The target is a DUF4242 domain-containing protein from Actinomycetes.

Target sequence: MYLAIVTLVPGAATPRQPIDEQVLVDVLWTRVTPTDRIEHISTAVSADVIELGFYVHAENRREADRAARSIGDRACGTVPVLREWRPAPGARDQ

Starting nanobody, numbered sequentially along the chain: DVQLQASGGGSVQAGGSLRLSCVASQNIFSLPAMGWYRQVPGSQRERVALIGDDNIKYAGSVEGRFTISRDNAKNSIYLQMNNLKPEDSAVYYCRALLTISYWGQGTQVTVSS

In silico complex, binder last:
């Protein structure tokens, strides 16, 4: 099992809304599928950063990080509480 | 504001079935998630089942016995509870998850042995 962290930073254009972490965790569970193999979700919210922690049953760290990134991308696109947030740019340096 | 009305609670013997309903005041397909929670006096509310666009999540203690579903045309979610056990006795609440959460009124489920 691996802990994979997805770091979210503020988007370019919108003001921040308060984040209810209980709502965030529960909504994230509805964006996870059985094939993601997630055992547990944790969050840490600050003014400039949200960290999403995924505990993944993967064969290696790279697979765990990929699964977590995929969930983060889906969540930012579909979860209203995260509409002001985006995955950190380093994940898109290709 | 989302307003939620839960119904369908009642008393049954162990092994019985009940179906809970929760009607929302607005289109539920636009909500990020909805779910059922339950509370026994003296305890915190616990997650029973969640439903969103892509996935359903159950508590381990109810998996295989409970089924959450949604009917967008009726702005409703349901909880089909089969093979009920005395430990399932609780007040059941529906919840809508947006930027904050909205709670319905509780409906009592009582399972006698």
């Amino acid at each position: 099992m691996y802990l994979a962290i997805v770091t979210l930073v503020p988007g370019a254009a919108t003001p921040r809304q308060p984040i209810d972490e209980q709502v965030l965790v529960d909504v994230l569970w509805t964006r996870v599928t059985p094939t993601d193999r997630i055992e547990h979700i944790s969050t840490a919210v600050s003014a400039d950063v949200i960290e999403l922690g995924f505990y993944v049953h993967a064969e290696n760290r790279r697979e765990a990080d990929r699964a977590a990134r995929s969930i983060g991308d889906r969540a930012c696109g579909t979860v209203p509480v995260l509409r002001e947030w985006r995955p950190a740019p380093g994940a898109r340096d290709q | 504001d989302v307003q939620l009305q839960a119904s369908g609670g009642g008393s049954v013997q162990a092994g019985g079935s009940l179906r809970l309903s929760c009607v929302a005041s607005q289109n539920i397909f636009s909500l990020p998630a909805m779910g059922w929670y339950r509370q026994v006096p003296g305890s915190q509310r616990e997650r029973v089942a969640l439903i969103g666009d892509d996935n359903i999540k159950y508590a381990g203690s109810v998996e295989g016995r409970f089924t959450i579903s949604r009917d967008n045309a009726k702005n409703s979610i349901y909880l089909q509870m089969n093979n009920l056990k005395p430990e399932d006795s609780a007040v059941y609440y529906c919840r809508a998850l947006l930027t904050i959460s909205y709670w319905g009124q509780g409906t009592q489920v009582t399972v006698s042995s």

All structures here were computed rather than measured, as was every judgment that a change strengthened, weakened or preserved binding.

## Mutant 1: Asp54Tyr and Leu97Ile

The binder's Asp54, in CDR2, only grazed the target's Thr30, while Leu97, in CDR3, packed against the target's helical Val23 and Val27. With Asp54Tyr and Leu97Ile, the binder was expected to bind far less tightly than the starting design.

No reliable pose emerged, and neither mutation was kept. Isoleucine branches closer to the backbone than leucine and may have fitted the valines poorly, though the bulky tyrosine could equally have been responsible.

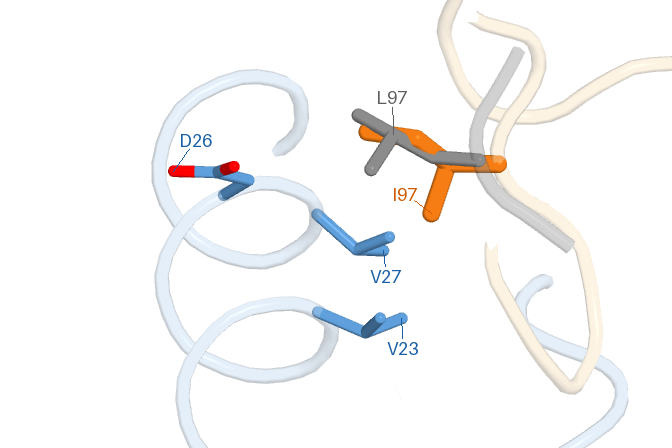
Leu97Ile beside the target's Val23, Asp26 and Val27, with the old side chain gray, the new one orange and target residues blue. Dashes in these pictures mark polar contacts in a single prediction; some don't hold up in repeat predictions, and the text doesn't count them.

## Mutant 2: Pro32Phe and Lys57Arg

Pro32, in CDR1, lay against the target's Val27 and Pro80, its backbone hydrogen-bonded to Arg31. Lys57, in CDR2, rested on the target's Trp29. Carrying Pro32Phe and Lys57Arg, the binder was severely impaired in predicted binding relative to the starting design.

The complex could not be modelled with confidence, and both mutations were dropped. Phenylalanine may have been too large for proline's place, or arginine's broad tip may have suited the tryptophan less well.

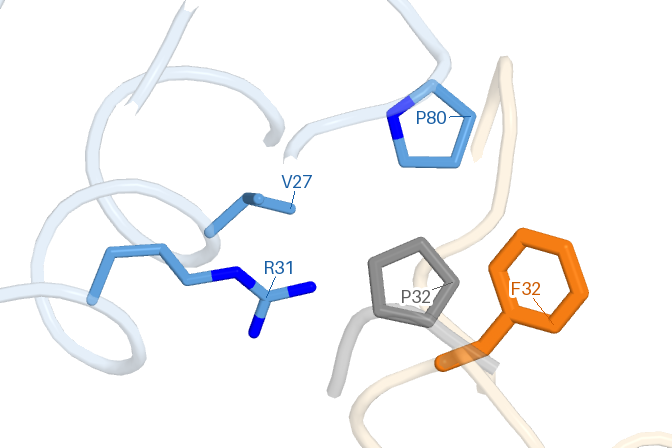
Pro32Phe with the target's Val27, Arg31 and Pro80.

## Mutant 3: Gly52Val and Lys57Arg

Gly52Val added a side chain where CDR2 just brushed the target's Thr30 and Arg31, and Lys57Arg again changed the residue lying on Trp29. This binder ended up with much worse predicted binding than the start.

It had no dependable pose and was set aside. The recurrence of Arg57 cast suspicion on it, but a branched valine might also have strained a loop shaped around glycine.

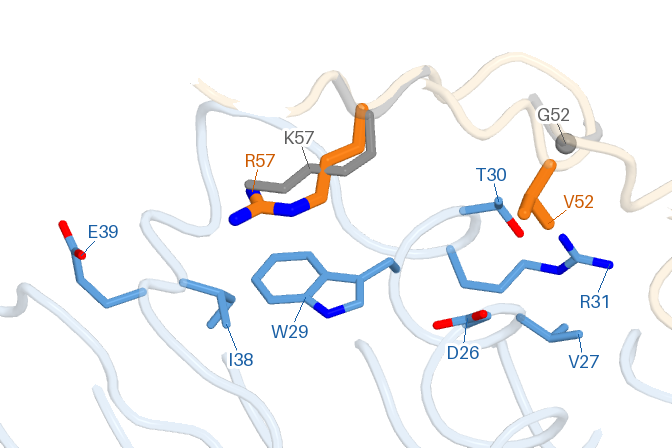
Lys57Arg and Gly52Val laid onto the earlier design's pose, near the target's Asp26, Trp29, Thr30 and Arg31.

## Mutant 4: Leu97Met and Ile100Thr

In CDR3, Leu97 covered the target's Val23 and Val27, while Ile100 hardly reached Val23. With Leu97Met and Ile100Thr, the binder was expected to bind more tightly, and it became the best design so far.

Met97 held both valines, Thr100 lightly touched the target's Asp20 and Val23, and the binder's Ala33 lost its packing on Thr30. Flexible methionine may have settled more comfortably on the helix, or polar threonine may have suited the interface edge; the contacts did not distinguish these explanations.

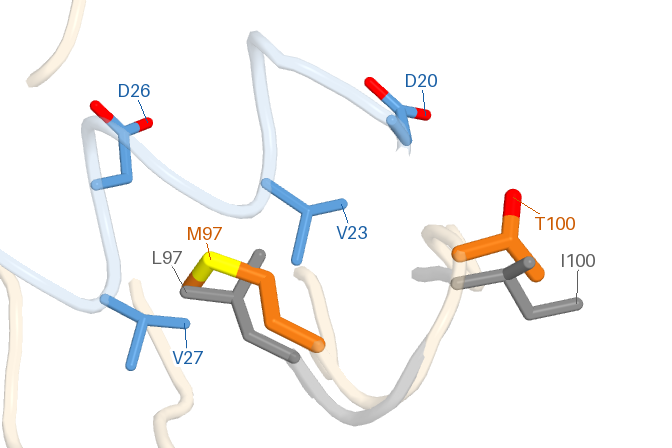
Leu97Met and Ile100Thr with the target's Asp20, Val23, Asp26 and Val27.

## Mutant 5: Pro32Leu and Gly52Lys

Pro32Leu replaced the proline resting on the target's Val27 and Pro80, and Gly52Lys replaced the glycine skimming Thr30 and Arg31. This pair ended up binding worse, by prediction, than mutant 4, which remained the best design so far.

Leu32 preserved proline's contacts, including the backbone hydrogen bond to Arg31, and added the target's Val79. Lys52 packed on Thr30, while the binder's Ala33 came away from Val27. These contacts did not readily explain the decline: more packing need not mean a better fit.

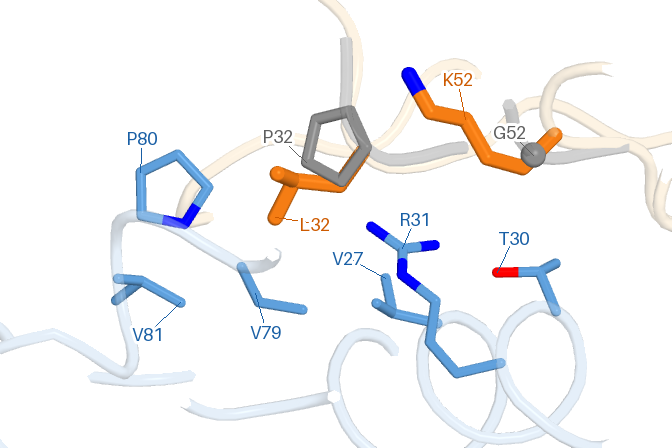
Pro32Leu and Gly52Lys with the target's Val27, Thr30, Arg31, Val79, Pro80 and Val81.

## Mutant 6: Leu50Ile and Asn55Asp

In CDR2, Leu50 packed on the target's Asp26, while Asn55 lay against Thr30 and hydrogen-bonded to its backbone. Carrying Leu50Ile and Asn55Asp, the binder was greatly impaired in computed binding relative to mutant 4.

No convincing pose was found, and neither mutation stayed. Aspartate lacks asparagine's side-chain hydrogen-bond donor, so it may have lost the link to the target's backbone. Isoleucine's different branching could also have disturbed the packing.

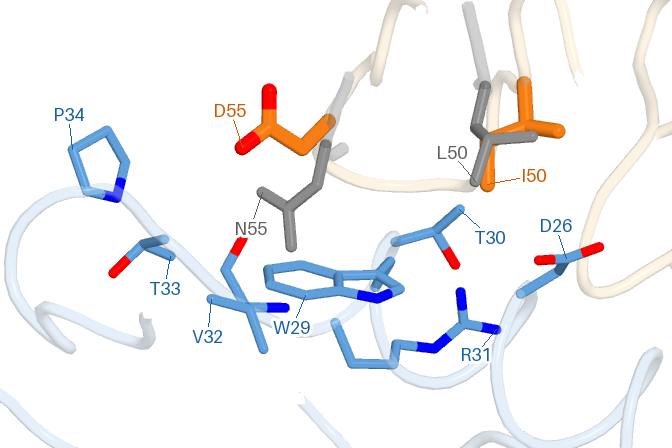
Asn55Asp and Leu50Ile near the target's Asp26, Trp29, Thr30 and Arg31.

## Mutant 7: Pro32Leu and Leu98Tyr

Pro32Leu revisited the site on the target's Val27 and Pro80, while Leu98Tyr replaced a CDR3 residue that scarcely met Val23. With these mutations, the binder was expected to bind far more tightly than mutant 4, making it the best design so far.

Leu32 again added Val79 to proline's contacts, and Tyr98 packed on the target's Val81, although the binder's Met97 let go of Val27. Broader coverage of the hydrophobic stretch from Val79 to Val81 probably helped. Because Leu32 had also appeared in the poorer mutant 5, its presence alone did not guarantee a gain.

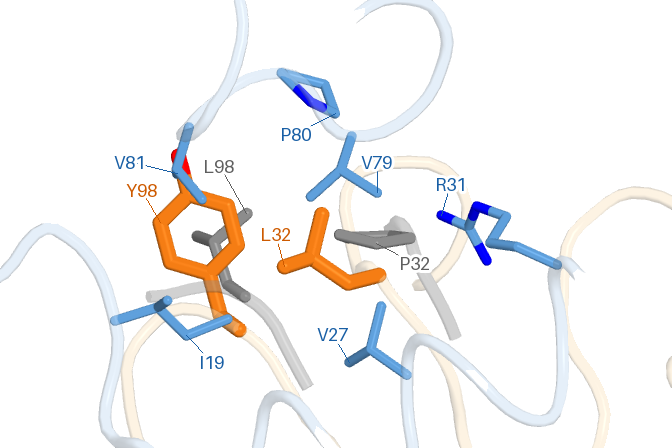
Pro32Leu and Leu98Tyr with the target's Ile19, Val27, Arg31, Val79, Pro80 and Val81.

## Mutant 8: Gly52Glu and Thr99Arg

Gly52 sat lightly against the target's Thr30 and Arg31, and Thr99, in CDR3, shared a backbone-to-backbone hydrogen bond with the target's loop residue Asp20. As for Gly52Glu and Thr99Arg, the binder ended up with far worse predicted binding than mutant 7, and both were discarded.

Glu52 packed on Thr30 and formed a salt bridge with Arg31. Arg99 kept the Asp20 bond, packed on the target's Gln17 and Val81, hydrogen-bonded to the Gln17 backbone and paired with Glu84. However, the binder's Leu32 lost Val79, Pro80 and its bond to Arg31. The new salt bridges apparently could not compensate for loosening CDR1.

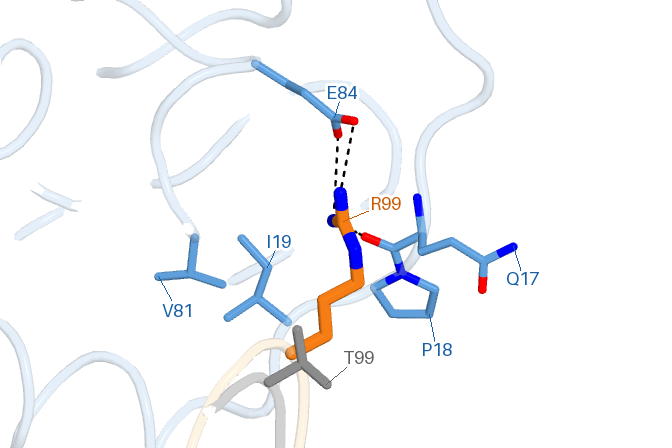
Thr99Arg with the target's Gln17, Pro18, Ile19, Val81 and Glu84.

## Mutant 9: Lys57Arg and Tyr98Leu

Lys57Arg altered the residue on the target's Trp29, and Tyr98Leu removed the ring covering Val81. Carrying both, the binder was strongly impaired in predicted binding relative to mutant 7, which stayed in place.

Arg57 still packed on Trp29, but Leu98 merely grazed Val23. The binder's Met97 regained Val27 as Ala33 lost it. Uncovering Val81 was a plausible cause, although every mutant containing Arg57 had fared badly.

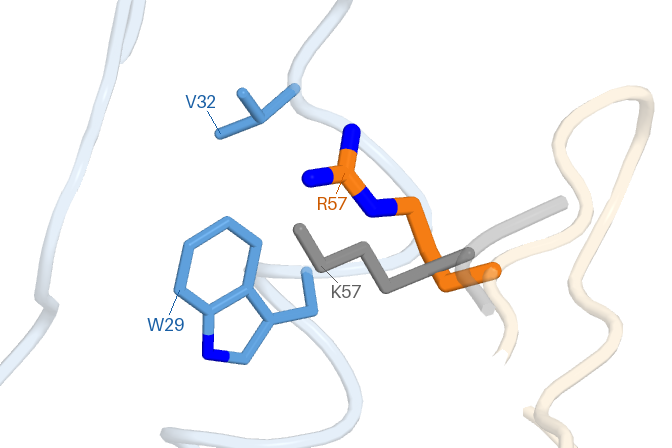
Lys57Arg with the target's Trp29 and Val32.

## Mutant 10: Phe29Ser and Gly52Lys

The binder's Phe29, in CDR1, had no lasting contact with the target, and Gly52 made only glancing contact with Thr30 and Arg31. With Phe29Ser and Gly52Lys, the binder was expected to bind more tightly than mutant 7, and it became the best design so far.

Ser29 likewise made no steady contact. Lys52 packed on Thr30, the binder's Asn55 gave up its packing there, and Met97 recovered Val27. Lys52 had also been in mutant 5, so any benefit seemed to depend on its surroundings. Ser29 might instead have helped indirectly, by changing how CDR1 sat.

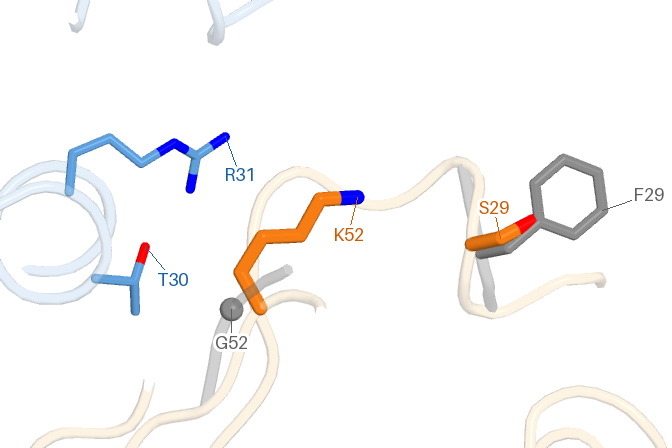
Gly52Lys and Phe29Ser with the target's Thr30 and Arg31.

## Mutant 11: Leu32Glu and Arg95Pro

Leu32 packed on the target's Val27, Val79 and Pro80, while Arg95, in CDR3, formed a salt bridge with Asp26. As for Leu32Glu and Arg95Pro, the binder ended up much worse than mutant 10 in predicted binding.

It lacked a credible pose and was not kept. Glutamate brought charge to a hydrophobic patch, while proline removed the salt-bridging group and constrained the backbone. Either could have been enough.

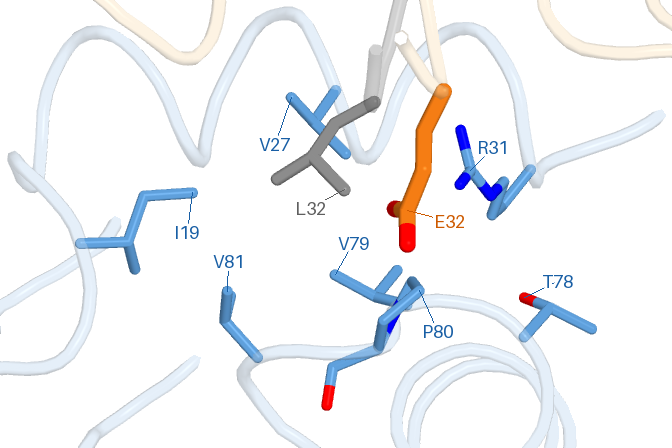
Leu32Glu laid onto the earlier design's pose, near the target's Val27, Arg31, Val79 and Pro80.

## Mutant 12: Tyr98Asp and Thr100Tyr

Tyr98 lay on the target's Val81, and Thr100 just reached Val23. Carrying Tyr98Asp and Thr100Tyr, the binder was heavily impaired in modelled binding relative to mutant 10, so both were dropped.

Asp98 only brushed Val23, and Tyr100 made faint contact with the target's Pro18 and Val23. The binder's Ala33 lost Val27, and Thr99 lost its backbone bond to Asp20. A short, charged side chain probably could not cover Val81, and a ring at position 100 offered no replacement.

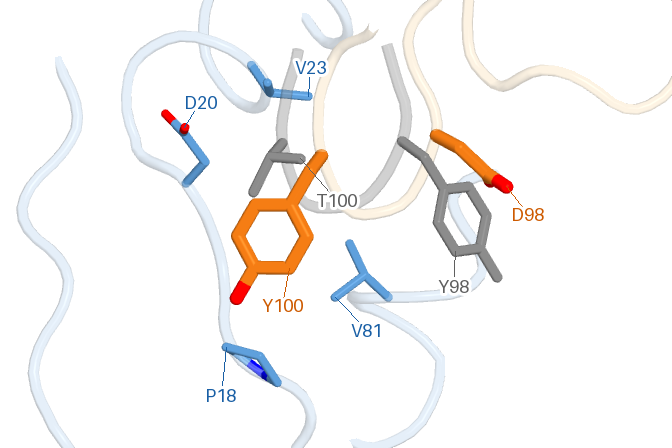
Tyr98Asp and Thr100Tyr with the target's Pro18, Asp20, Val23 and Val81.

## Mutant 13: Leu50Thr and Tyr98Leu

Leu50 packed against the target's Asp26 and Thr30, and Tyr98 against Val81. With Leu50Thr and Tyr98Leu, the binder was expected to bind far less tightly than mutant 10.

No trustworthy pose resulted, and neither mutation advanced. Leu98 had allowed a pose in earlier designs, which directed suspicion toward Thr50. Like isoleucine, threonine branches next to the backbone and may not have matched leucine's reach.

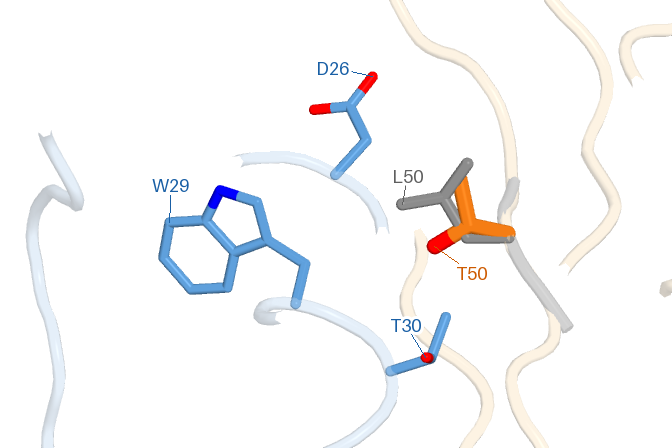
Leu50Thr laid onto the earlier design's pose, with the target's Asp26, Trp29 and Thr30.

## Mutant 14: Ile51Arg and Met97Lys

Ile51, in CDR2, had minimal contact with the target's Thr30, whereas Met97 sat on Val23 and Val27. As for Ile51Arg and Met97Lys, the binder ended up with far poorer predicted binding than mutant 10.

Its placement was uncertain, and it was discarded. Lysine resembles methionine in length but would bring charge against the valines. Position 51 usually points into a nanobody's core, so arginine may also have unsettled the fold.

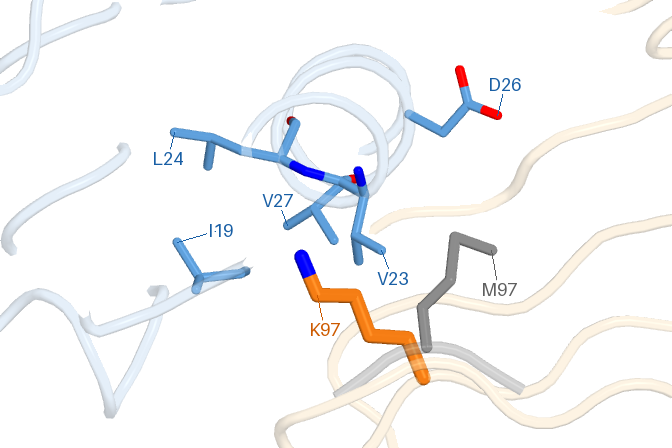
Met97Lys laid onto the earlier design's pose, near the target's Val23, Asp26 and Val27.

## Mutant 15: Lys57Leu and Thr99Tyr

Lys57 rested on the target's Trp29, and Thr99 bonded to Asp20 through its backbone. Carrying Lys57Leu and Thr99Tyr, the binder was greatly impaired in predicted binding relative to mutant 10, and neither mutation was retained.

Leu57 still met Trp29. Tyr99 kept the backbone bond and packed on the target's Gln17, Ile19 and Val81, while the binder's Leu32 gained Val81 and Ala33 lost Val27. The contacts did not explain so large a drop, though both bulky replacements for Thr99 had now accompanied one.

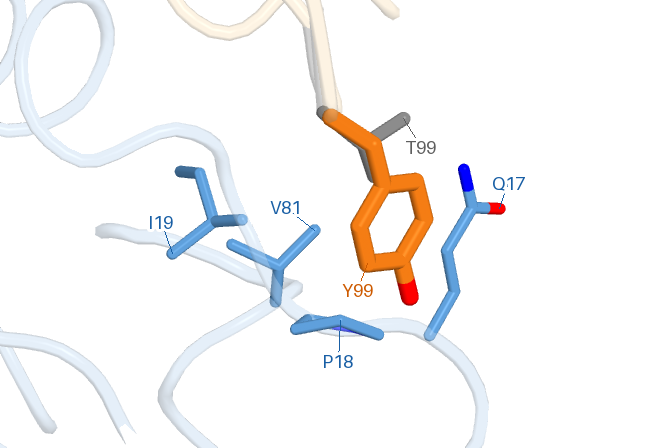
Thr99Tyr with the target's Gln17, Pro18, Ile19 and Val81.

## Mutant 16: Leu32Ile and Ser101Ala

Leu32 spanned the target's Val27, Val79 and Pro80, while Ser101, in CDR3, was only marginally in touch with Val23. With Leu32Ile and Ser101Ala, the binder was expected to bind much less tightly than mutant 10.

It could not be placed reliably and was set aside. Since Ser101 contributed little contact, isoleucine was the likelier cause, perhaps because its branching misfitted the patch.

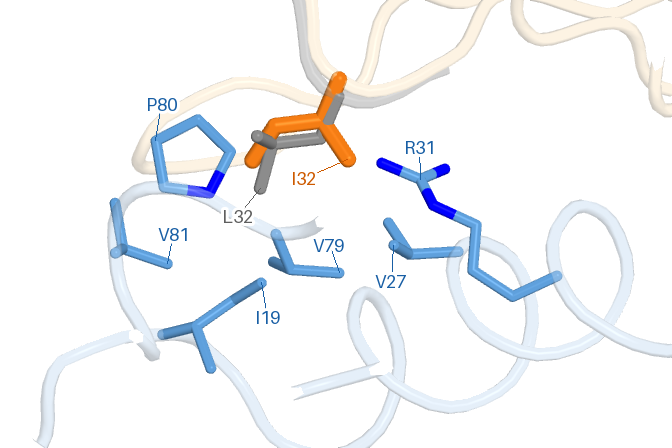
Leu32Ile laid onto the earlier design's pose, near the target's Val27, Arg31, Val79 and Pro80.

## Mutant 17: Leu32Ile and Arg95Ser

Leu32Ile again changed the residue on the target's Val27, Val79 and Pro80, and Arg95Ser replaced a salt-bridge partner of Asp26. This binder ended up far worse than mutant 10 in computed binding.

Once more there was no dependable pose, and both mutations were dropped. Serine is too short and lacks the charge to stand in for arginine, but Ile32 was already suspect, so their effects could not be separated.

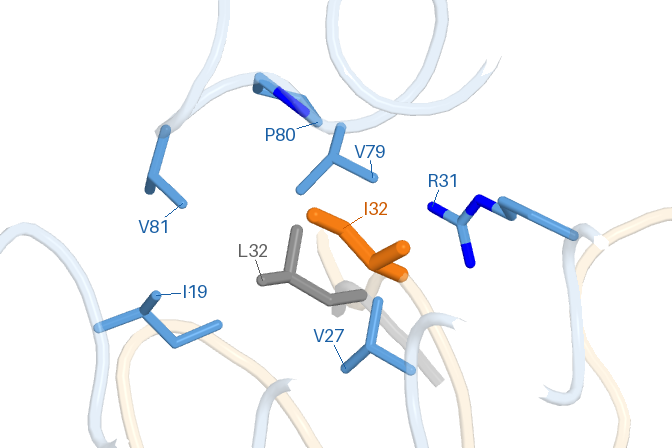
Leu32Ile laid onto the earlier design's pose, with the target's Ile19, Val27, Arg31, Val79, Pro80 and Val81.

## What this target wants from a binder

The best design overall was mutant 10, carrying Phe29Ser, Pro32Leu, Gly52Lys, Leu97Met, Leu98Tyr and Ile100Thr. Its interface was confidently modelled, and it was predicted to bind far better than the start.

Final sequence: DVQLQASGGGSVQAGGSLRLSCVASQNISSLLAMGWYRQVPGSQRERVALIKDDNIKYAGSVEGRFTISRDNAKNSIYLQMNNLKPEDSAVYYCRAMYTTSYWGQGTQVTVSS

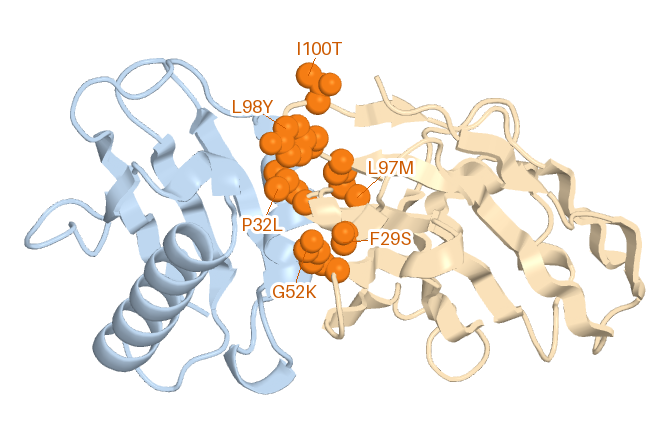
The final complex, with the target pale blue, the binder pale orange and side chains differing from the start as orange spheres.

The predictions favored well-shaped hydrophobic side chains over the target's valines: leucine at binder position 32 against Val27, Val79 and Pro80, Ala33 beside Val27, methionine at 97 across Val23 and Val27, and tyrosine at 98 on Val81.

They also favored retaining the polar anchors. The target's Asp26 was held by salt bridges from Arg47 and Arg95 and a hydrogen bond from Tyr37, though framework positions 37 and 47 were never varied. Asn55 bonded to the backbone of the target's Thr30, while the backbones of Leu32 and Thr99 bonded to Arg31 and Asp20, respectively. Leu50 packed on Asp26 and Thr30, Lys52 on Thr30, and Lys57 on Trp29.

Because mutations came in pairs, the warnings are inferences. The predictions disfavored charge at binder positions 32, 97 and 98, branching next to the backbone at 32, 50, 52 and 97, bulk at 99, and replacing Asn55, Lys57 or Arg95. Extra contacts alone were a poor guide: the favored designs extended the hydrophobic coverage while keeping the polar anchors in place.